Biochemist: The target is the lysozyme inhibitor LprI N-terminal domain-containing protein from Sphingomonas panacis: MIMASAILFADTPVIAAQIDDEAAFKQALECRAYTDFGKSLLSKFPNMLRIITKQNFYWTRRSEDLGQKFHLPPEAVWMNSLVIELKSERADSVLASCLSASSKEAFR

The starting design is an 80-residue minibinder: MSKKEVILFARLVIALFRSLEDIAEESGNEELAEEIREDAEKYKELFEKYKENGGSKKDKRALMMHAFNTMVFIESKLFN

Structure prediction before any mutation:
Amino acid sequence: MIMASAILFADTPVIAAQIDDEAAFKQALECRAYTDFGKSLLSKFPNMLRIITKQNFYWTRRSEDLGQKFHLPPEAVWMNSLVIELKSERADSVLASCLSASSKEAFR
Amino acid sequence: MSKKEVILFARLVIALFRSLEDIAEESGNEELAEEIREDAEKYKELFEKYKENGGSKKDKRALMMHAFNTMVFIESKLFN
């Protein structure tokens, strides 16, 4: 028995989902930028470099998927803005979330 | 390395140490988890001093040296 029809009609939260997807896209770009910077910092520590590289790959894929899925601006535009305009208090919260969210994937 | 880049580096290091502490704890190595936590707390103190002193070269070197020594320690203990 196929239940796909009921799922196809559940588009009511489209506006809320788009707002959440833009926030997720921004998070993915921030986490990509931080983990990419982390690769240069950990270059002499092969096991930690492997971990941060997997985390960077996760956030790179997620940012690309979200950008394509929701037709958002290219990553390059967002990345330049994020790198230049980081704010200390918000950056701390975002970075902690980045590494917490992806660390289990890196060690699986 | 600019002051902005040092701040980003230190925040990445702090978050990384927290993640590695969790990994050590989940693996049942609570002694290593405590050692990582202690080193991370010392690093946070150095980071606050760096910020309080306006990003001096002396405090920057202390931040970089502690991060390097702690990463060497964790690499040897957690991945061997």
């Amino acid at each position: 028995m196929i239940m796909a029809s009921a799922i196809l009609f559940a588009d009511t939260p489209v506006i809320a989902a788009q707002i959440d997807d833009e926030a997720a896209f921004k998070q993915a770009l921030e986490c990509r930028a931080y983990t990419d910077f982390g690769k240069s910092l950990l270059s002499k520590f092969p096991n930690m470099l492997r971990i941060i590289t997997k985390q960077n790959f996760y956030w790179t894929r997620r940012s690309e998927d979200l950008g394509q899925k929701f037709h958002l601006p290219p990553e390059a535009v967002w990345m330049n803005s994020l790198v230049i305009e980081l704010k200390s208090e918000r950056a701390d919260s975002v970075l902690a979330s980045c590494l917490s969210a992806s660390s289990k994937e890196a060690f699986r | 390395m600019s002051k902005k880049e040092v701040i980003l580096f230190a925040r990445l290091v702090i978050a990384l140490f927290r993640s590695l502490e969790d990994i050590a704890e989940e693996s049942g190595n609570e002694e290593l988890a405590e050692e990582i936590r202690e080193d991370a707390e010392k690093y946070k103190e150095l980071f606050e001093k760096y910020k309080e002193n306006g990003g001096s070269k002396k405090d920057k070197r202390a931040l970089m040296m502690h991060a390097f020594n702690t990463m060497v320690f964790i690499e040897s203990k957690l991945f061997n």

Where does it sit?

Structural biologist: On a largely helical site. Binder helix 1 meets target L41, L42, L95 and L99, with its R11 forming a salt bridge to target D92. Helix 3 covers target F45, N47, M48 and I51. All structures and binding changes here are computed, and none is confirmed by measurement. Each variant is compared with its parent, the best design so far.

Biochemist: Would dropping S19N with F79L mean missing a better binder?

Structural biologist: Yes, predicted binding improves, so both carry forward. On helix 1, serine only grazed the target, whereas the longer asparagine contacts target L99 and hydrogen-bonds to Q55. On helix 3, L79 keeps target N47 but loses I51. The binder also shifts, so neither replacement can take sole credit.

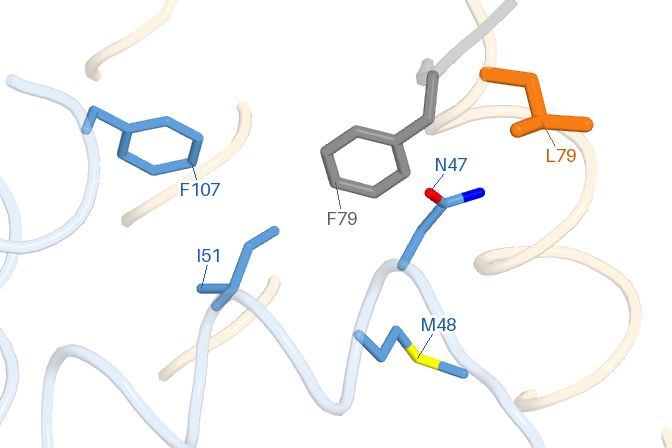
F79L near target N47, M48, I51 and F107, with the old side chain gray, the new one orange and target residues blue. The close-ups each come from a single predicted structure, whose polar contacts are dashed; the text follows the consensus of the predictions, so the two can differ.

Biochemist: Does L12Y with A15V make the binder stick better?

Structural biologist: Yes, in the model, and this becomes the parent. Leucine touched target Y34, F37 and L86. Tyrosine lies against Y34, F37, G38, L41 and L95 and hydrogen-bonds to the Y34 backbone. Valine extends alanine's L95 contact to target D92 and A96. The pose moves, and both larger side chains plausibly fill the site better.

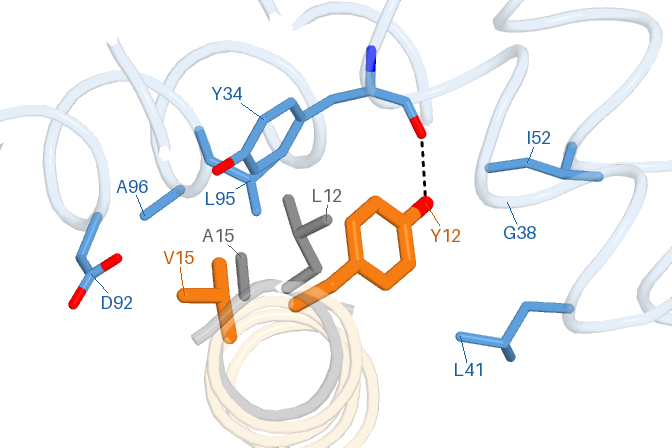
L12Y and A15V among target Y34, G38, L41, D92, L95 and A96.

Biochemist: Would Y12H compromise the hold?

Structural biologist: Yes, the predicted hold loosens. Histidine keeps target Y34 and F37 but loses G38, L41, L95 and the backbone hydrogen bond. Its smaller, more polar ring seems a poor match for this hydrophobic patch.

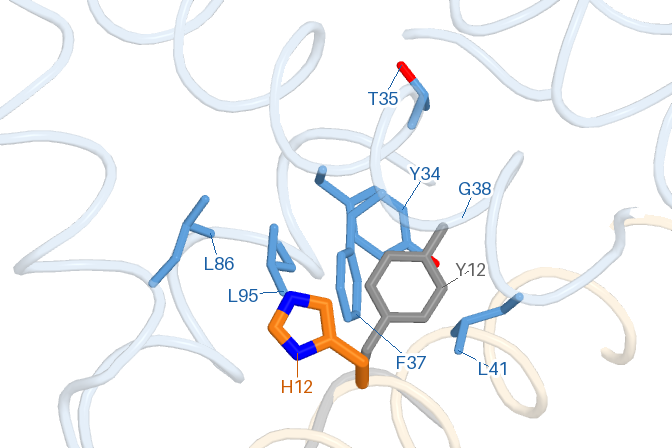
Y12H beside target Y34, F37, G38, L41 and L95.

Biochemist: How does I74M with E75M alter recognition?

Structural biologist: Predicted recognition worsens. Position 74 loses target M48. Glutamate 75 touched target F45, N47 and M48 and hydrogen-bonded to the N47 backbone; methionine touches N47 and I51 without that bond. Either loss could matter, as could the accompanying change in pose.

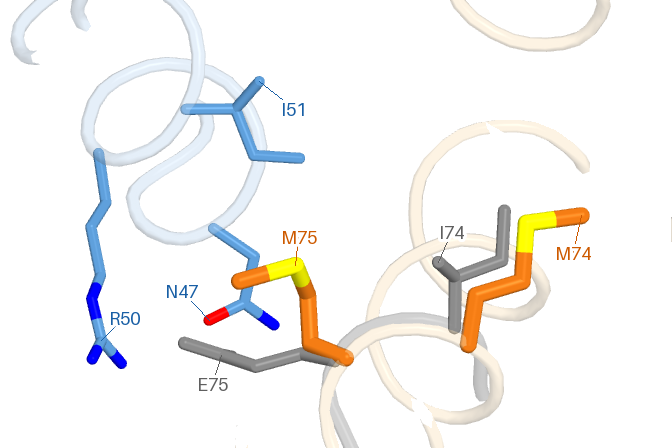
I74M and E75M near target N47, R50 and I51, with the old binder laid onto the new pose.

Biochemist: True or false: Y12V with N19G binds less tightly than the parent.

Structural biologist: True, far less tightly by prediction. No reliable arrangement emerges, so I can't describe new contacts. Valine lacks tyrosine's reach and hydroxyl, while glycine removes the side chain that met target L99 and may destabilize helix 1.

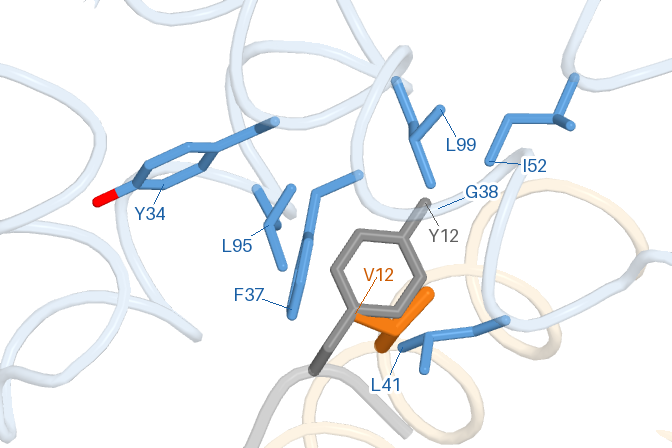
Y12V with target Y34, G38, L41 and L95.

Biochemist: Would I miss a better binder by dropping V13P with M71P?

Structural biologist: No, computed binding falls sharply, and the complex is again uncertain. V13 had no consistent target contact, but M71 rested against target L42, F45 and M48. Proline lacks a backbone NH, so it probably disrupts both interface helices.

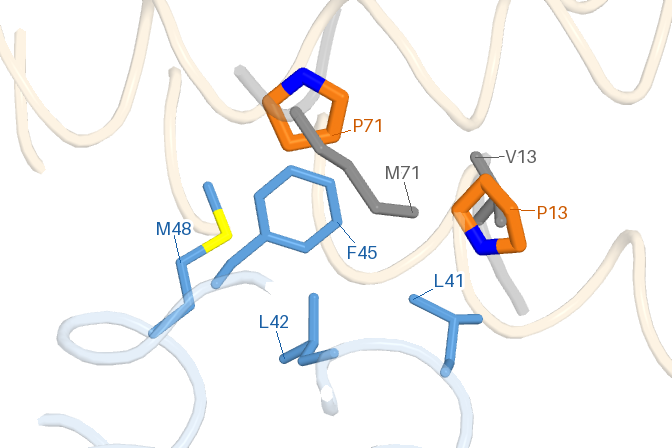
V13P and M71P near target L41, L42, F45 and M48, with the variant laid onto the earlier pose.

Biochemist: Does Y12R help the binder stick?

Structural biologist: No, predicted binding is far worse. Of tyrosine's target partners, arginine keeps only F37. The binder shifts, and its R11 loses both the D92 salt bridge and a hydrogen bond to the target's S88 backbone. A charge seems unwelcome at position 12.

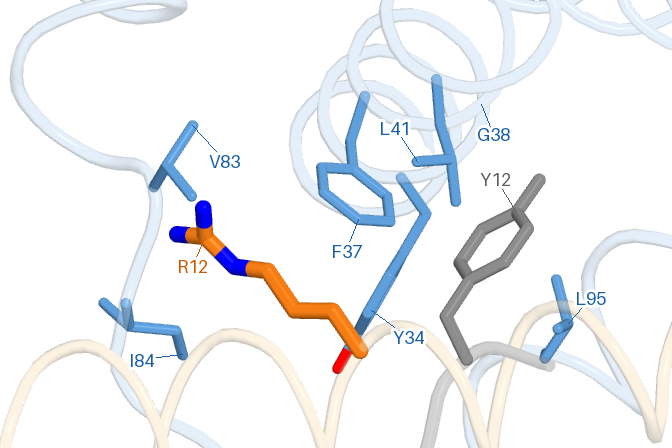
Y12R near target Y34, F37, L41 and L95.

Biochemist: Is I23M with L79I likely to weaken the hold?

Structural biologist: Yes, a weaker hold is expected. Methionine keeps target F107 and adds I51. However, L79 in this parent touches target N47, M48, I51 and F107, while isoleucine merely brushes N47. Branching near the backbone may limit its reach, though that replacement isn't isolated.

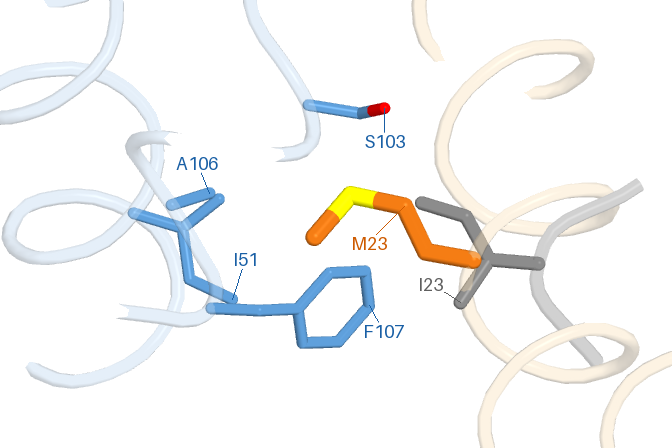
I23M beside target I51, S103 and F107.

Biochemist: What does V15E with L16F do to recognition?

Structural biologist: It worsens greatly in the model. Glutamate loses target A96 and puts a negative charge beside D92. Phenylalanine extends leucine's L42 contact to target M48 and I52. I suspect charge repulsion, but the larger ring could contribute.

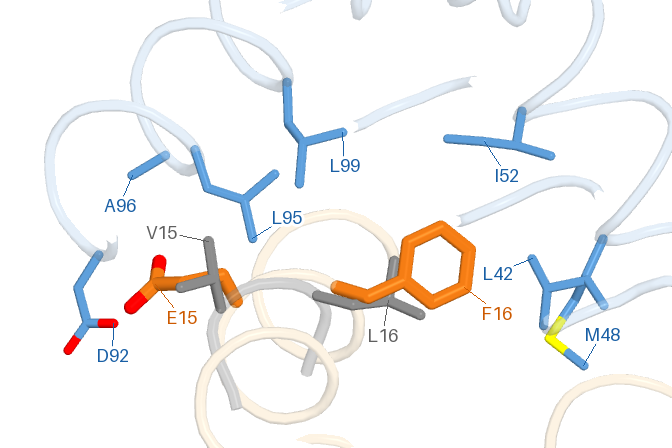
V15E and L16F with target L42, M48, I52, D92 and A96.

Biochemist: True or false: F9I binds less tightly than the parent.

Structural biologist: False, it is predicted to bind more tightly and becomes the parent. Both side chains touch target L41, so that contact doesn't explain it. The smaller residue may let the binder resettle: its Y12 gains target L42 and I52 while leaving F37.

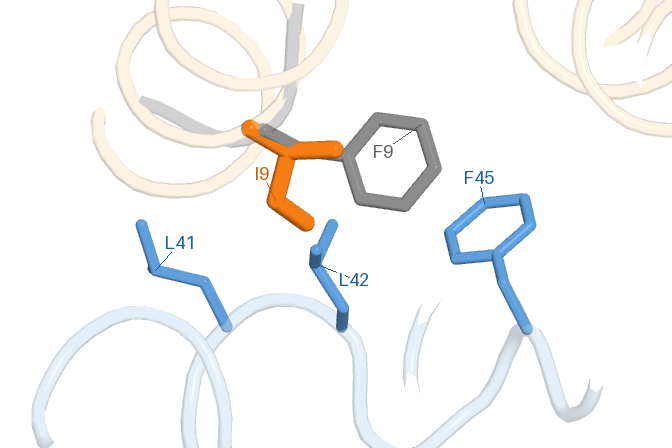
F9I near target L41, L42 and F45, with the old binder laid onto the new pose.

Biochemist: If I drop I23V with F68E, do I miss a better binder?

Structural biologist: Yes, modelled binding improves, and both are kept. Valine largely withdraws from target S103 and F107. F68 had no lasting contact in the parent, whereas glutamate meets target F45, N47 and M48, hydrogen-bonding to the N47 side chain and the N47 and M48 backbones. A carboxylate suits exposed NH groups near a helix start, which may explain the pair's gain.

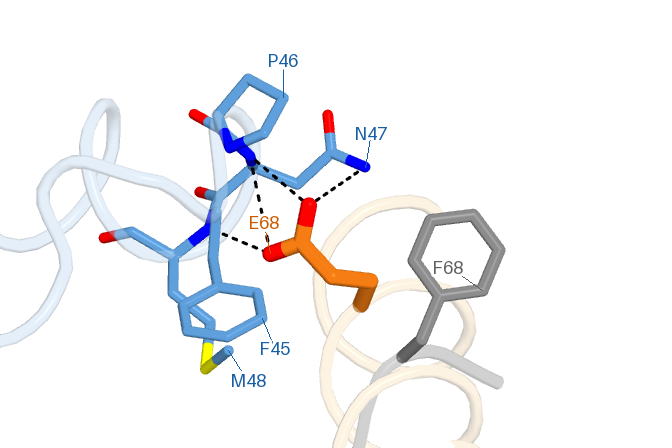
F68E beside target F45, P46, N47 and M48.

Biochemist: Does V15R with L79A stick better?

Structural biologist: No, predicted binding declines. Arginine forms a salt bridge with target D92 but gives up valine's contacts with L95 and A96. Alanine loses target I51 and F107. The new charge pair apparently doesn't repay the lost hydrophobic contact.

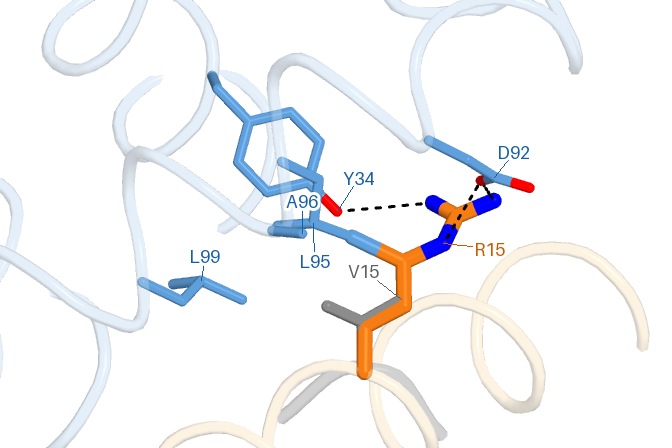
V15R near target D92, L95 and A96.

Biochemist: Would S27R compromise the hold?

Structural biologist: Unlikely; the computed hold is about the same, so the parent stays. Serine made no regular contact, and arginine hydrogen-bonds to the backbone of target F107. Such a peripheral bond may be little better than one to water.

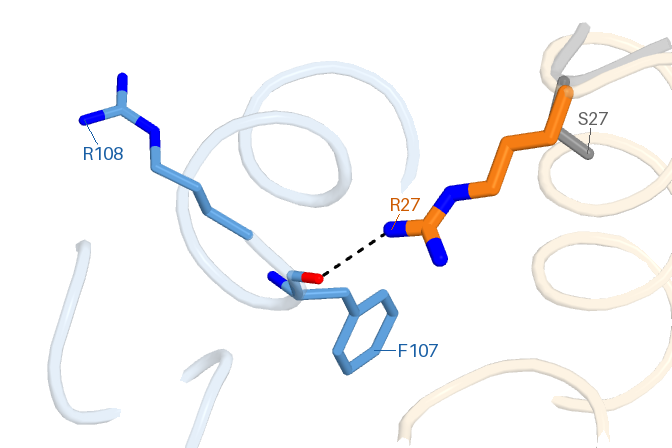
S27R beside target F107 and R108.

Biochemist: How does recognition change with V13I and V23R?

Structural biologist: It is predicted to worsen. Isoleucine keeps target M48 and adds L42, while arginine engages S103 and F107 more fully than valine. Those gains don't explain the decline, though binder L16 loses target I51 and A67 loses M48.

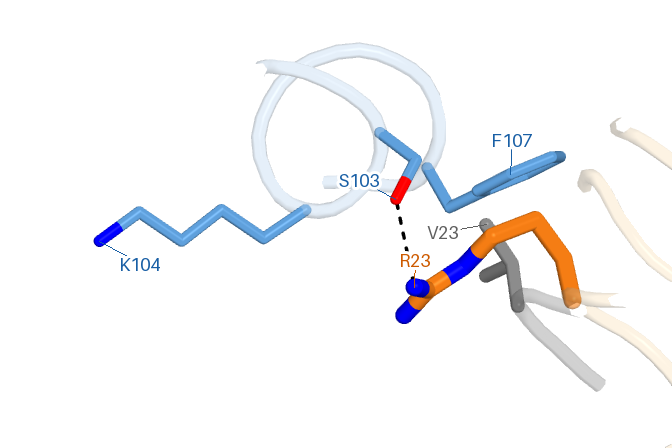
V23R near target S103, K104 and F107.

Biochemist: True or false: A67G binds less tightly than the parent.

Structural biologist: False, predicted binding is roughly equal, and alanine stays. Glycine hardly reaches target M48, which alanine touched. Binder E68 loses some hydrogen bonding, but E75 gains a bond to target N47, perhaps compensating.

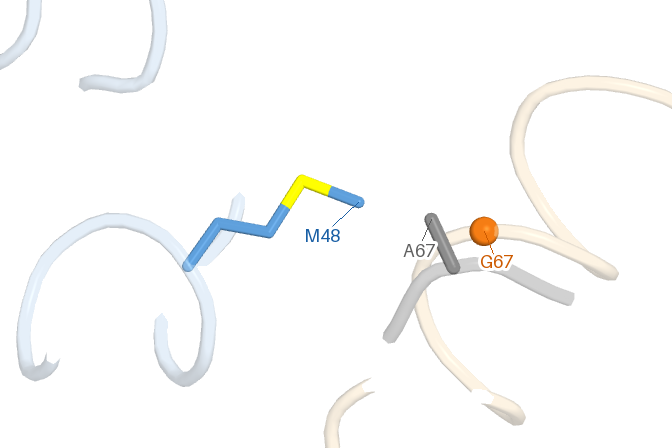
A67G beside target M48.

Biochemist: Would leaving out Y12E cost me a better binder?

Structural biologist: No, expected binding drops steeply. Glutamate retains only target L95, losing G38, L41, L42, I52 and the bond to the Y34 backbone. As with arginine, a charged group probably cannot replace the ring among these nonpolar residues.

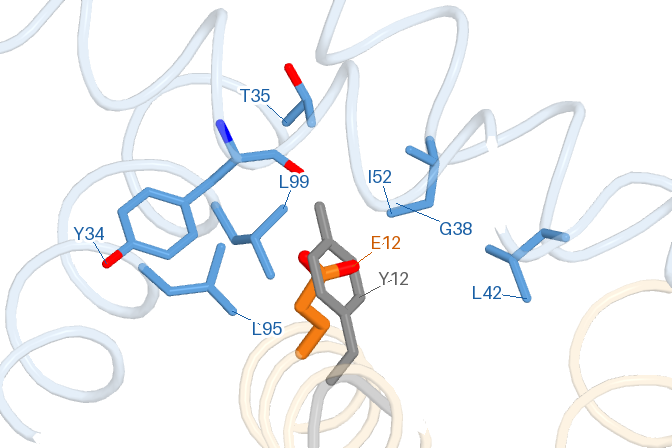
Y12E with target Y34, G38, L42, I52 and L95.

Biochemist: Does L16K with E68S make it stick better?

Structural biologist: No, modelled binding is far worse. Lysine only skims target I51, where leucine sat, and brings charge into a hydrophobic region. Serine seems too short to keep glutamate's hydrogen bonds to target N47 and M48. Their separate costs are unknown.

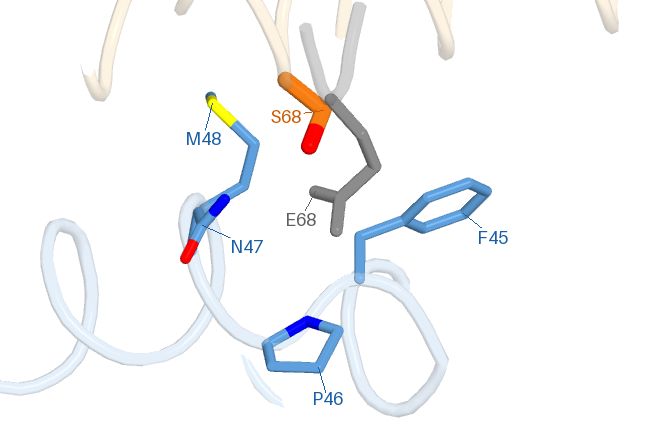
E68S near target F45, P46, N47 and M48.

Biochemist: Which design is best overall?

Structural biologist: The one carrying F9I, L12Y, A15V, S19N, I23V, F68E and F79L. It is predicted to bind far better than the start, with a confidently modelled interface. Its sequence is: MSKKEVILIARYVIVLFRNLEDVAEESGNEELAEEIREDAEKYKELFEKYKENGGSKKDKRALMMHAENTMVFIESKLLN

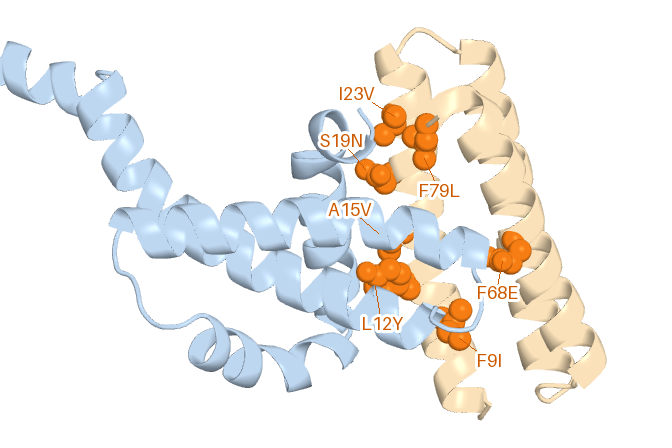
The final complex, with the target pale blue, the binder pale orange and side chains that differ from the start as orange spheres.

Biochemist: So what does this target want from a binder?

Structural biologist: The predictions favor tyrosine at binder position 12, its ring among target L41, L42, I52 and L95, with a hydrogen bond to the Y34 backbone. Around it they favor aliphatic side chains: I9 against target L41, V15 against L95 and A96, and L16 against I51. On helix 3, binder M71 and L79 share target I51, with L79 also reaching F107.

Polar groups fit where they have partners: binder R11 with target D92 and S88, N19 with S103 and the L99 backbone, E68 with N47 and M48, and E75 with R50.

The clearest things to avoid are histidine or either charge at position 12. Paired replacements also caution against charge at 15 or 16, proline in the helices, and shortening 68 or 79. Extra contacts at the rim, as at position 27, bring no evident predicted gain.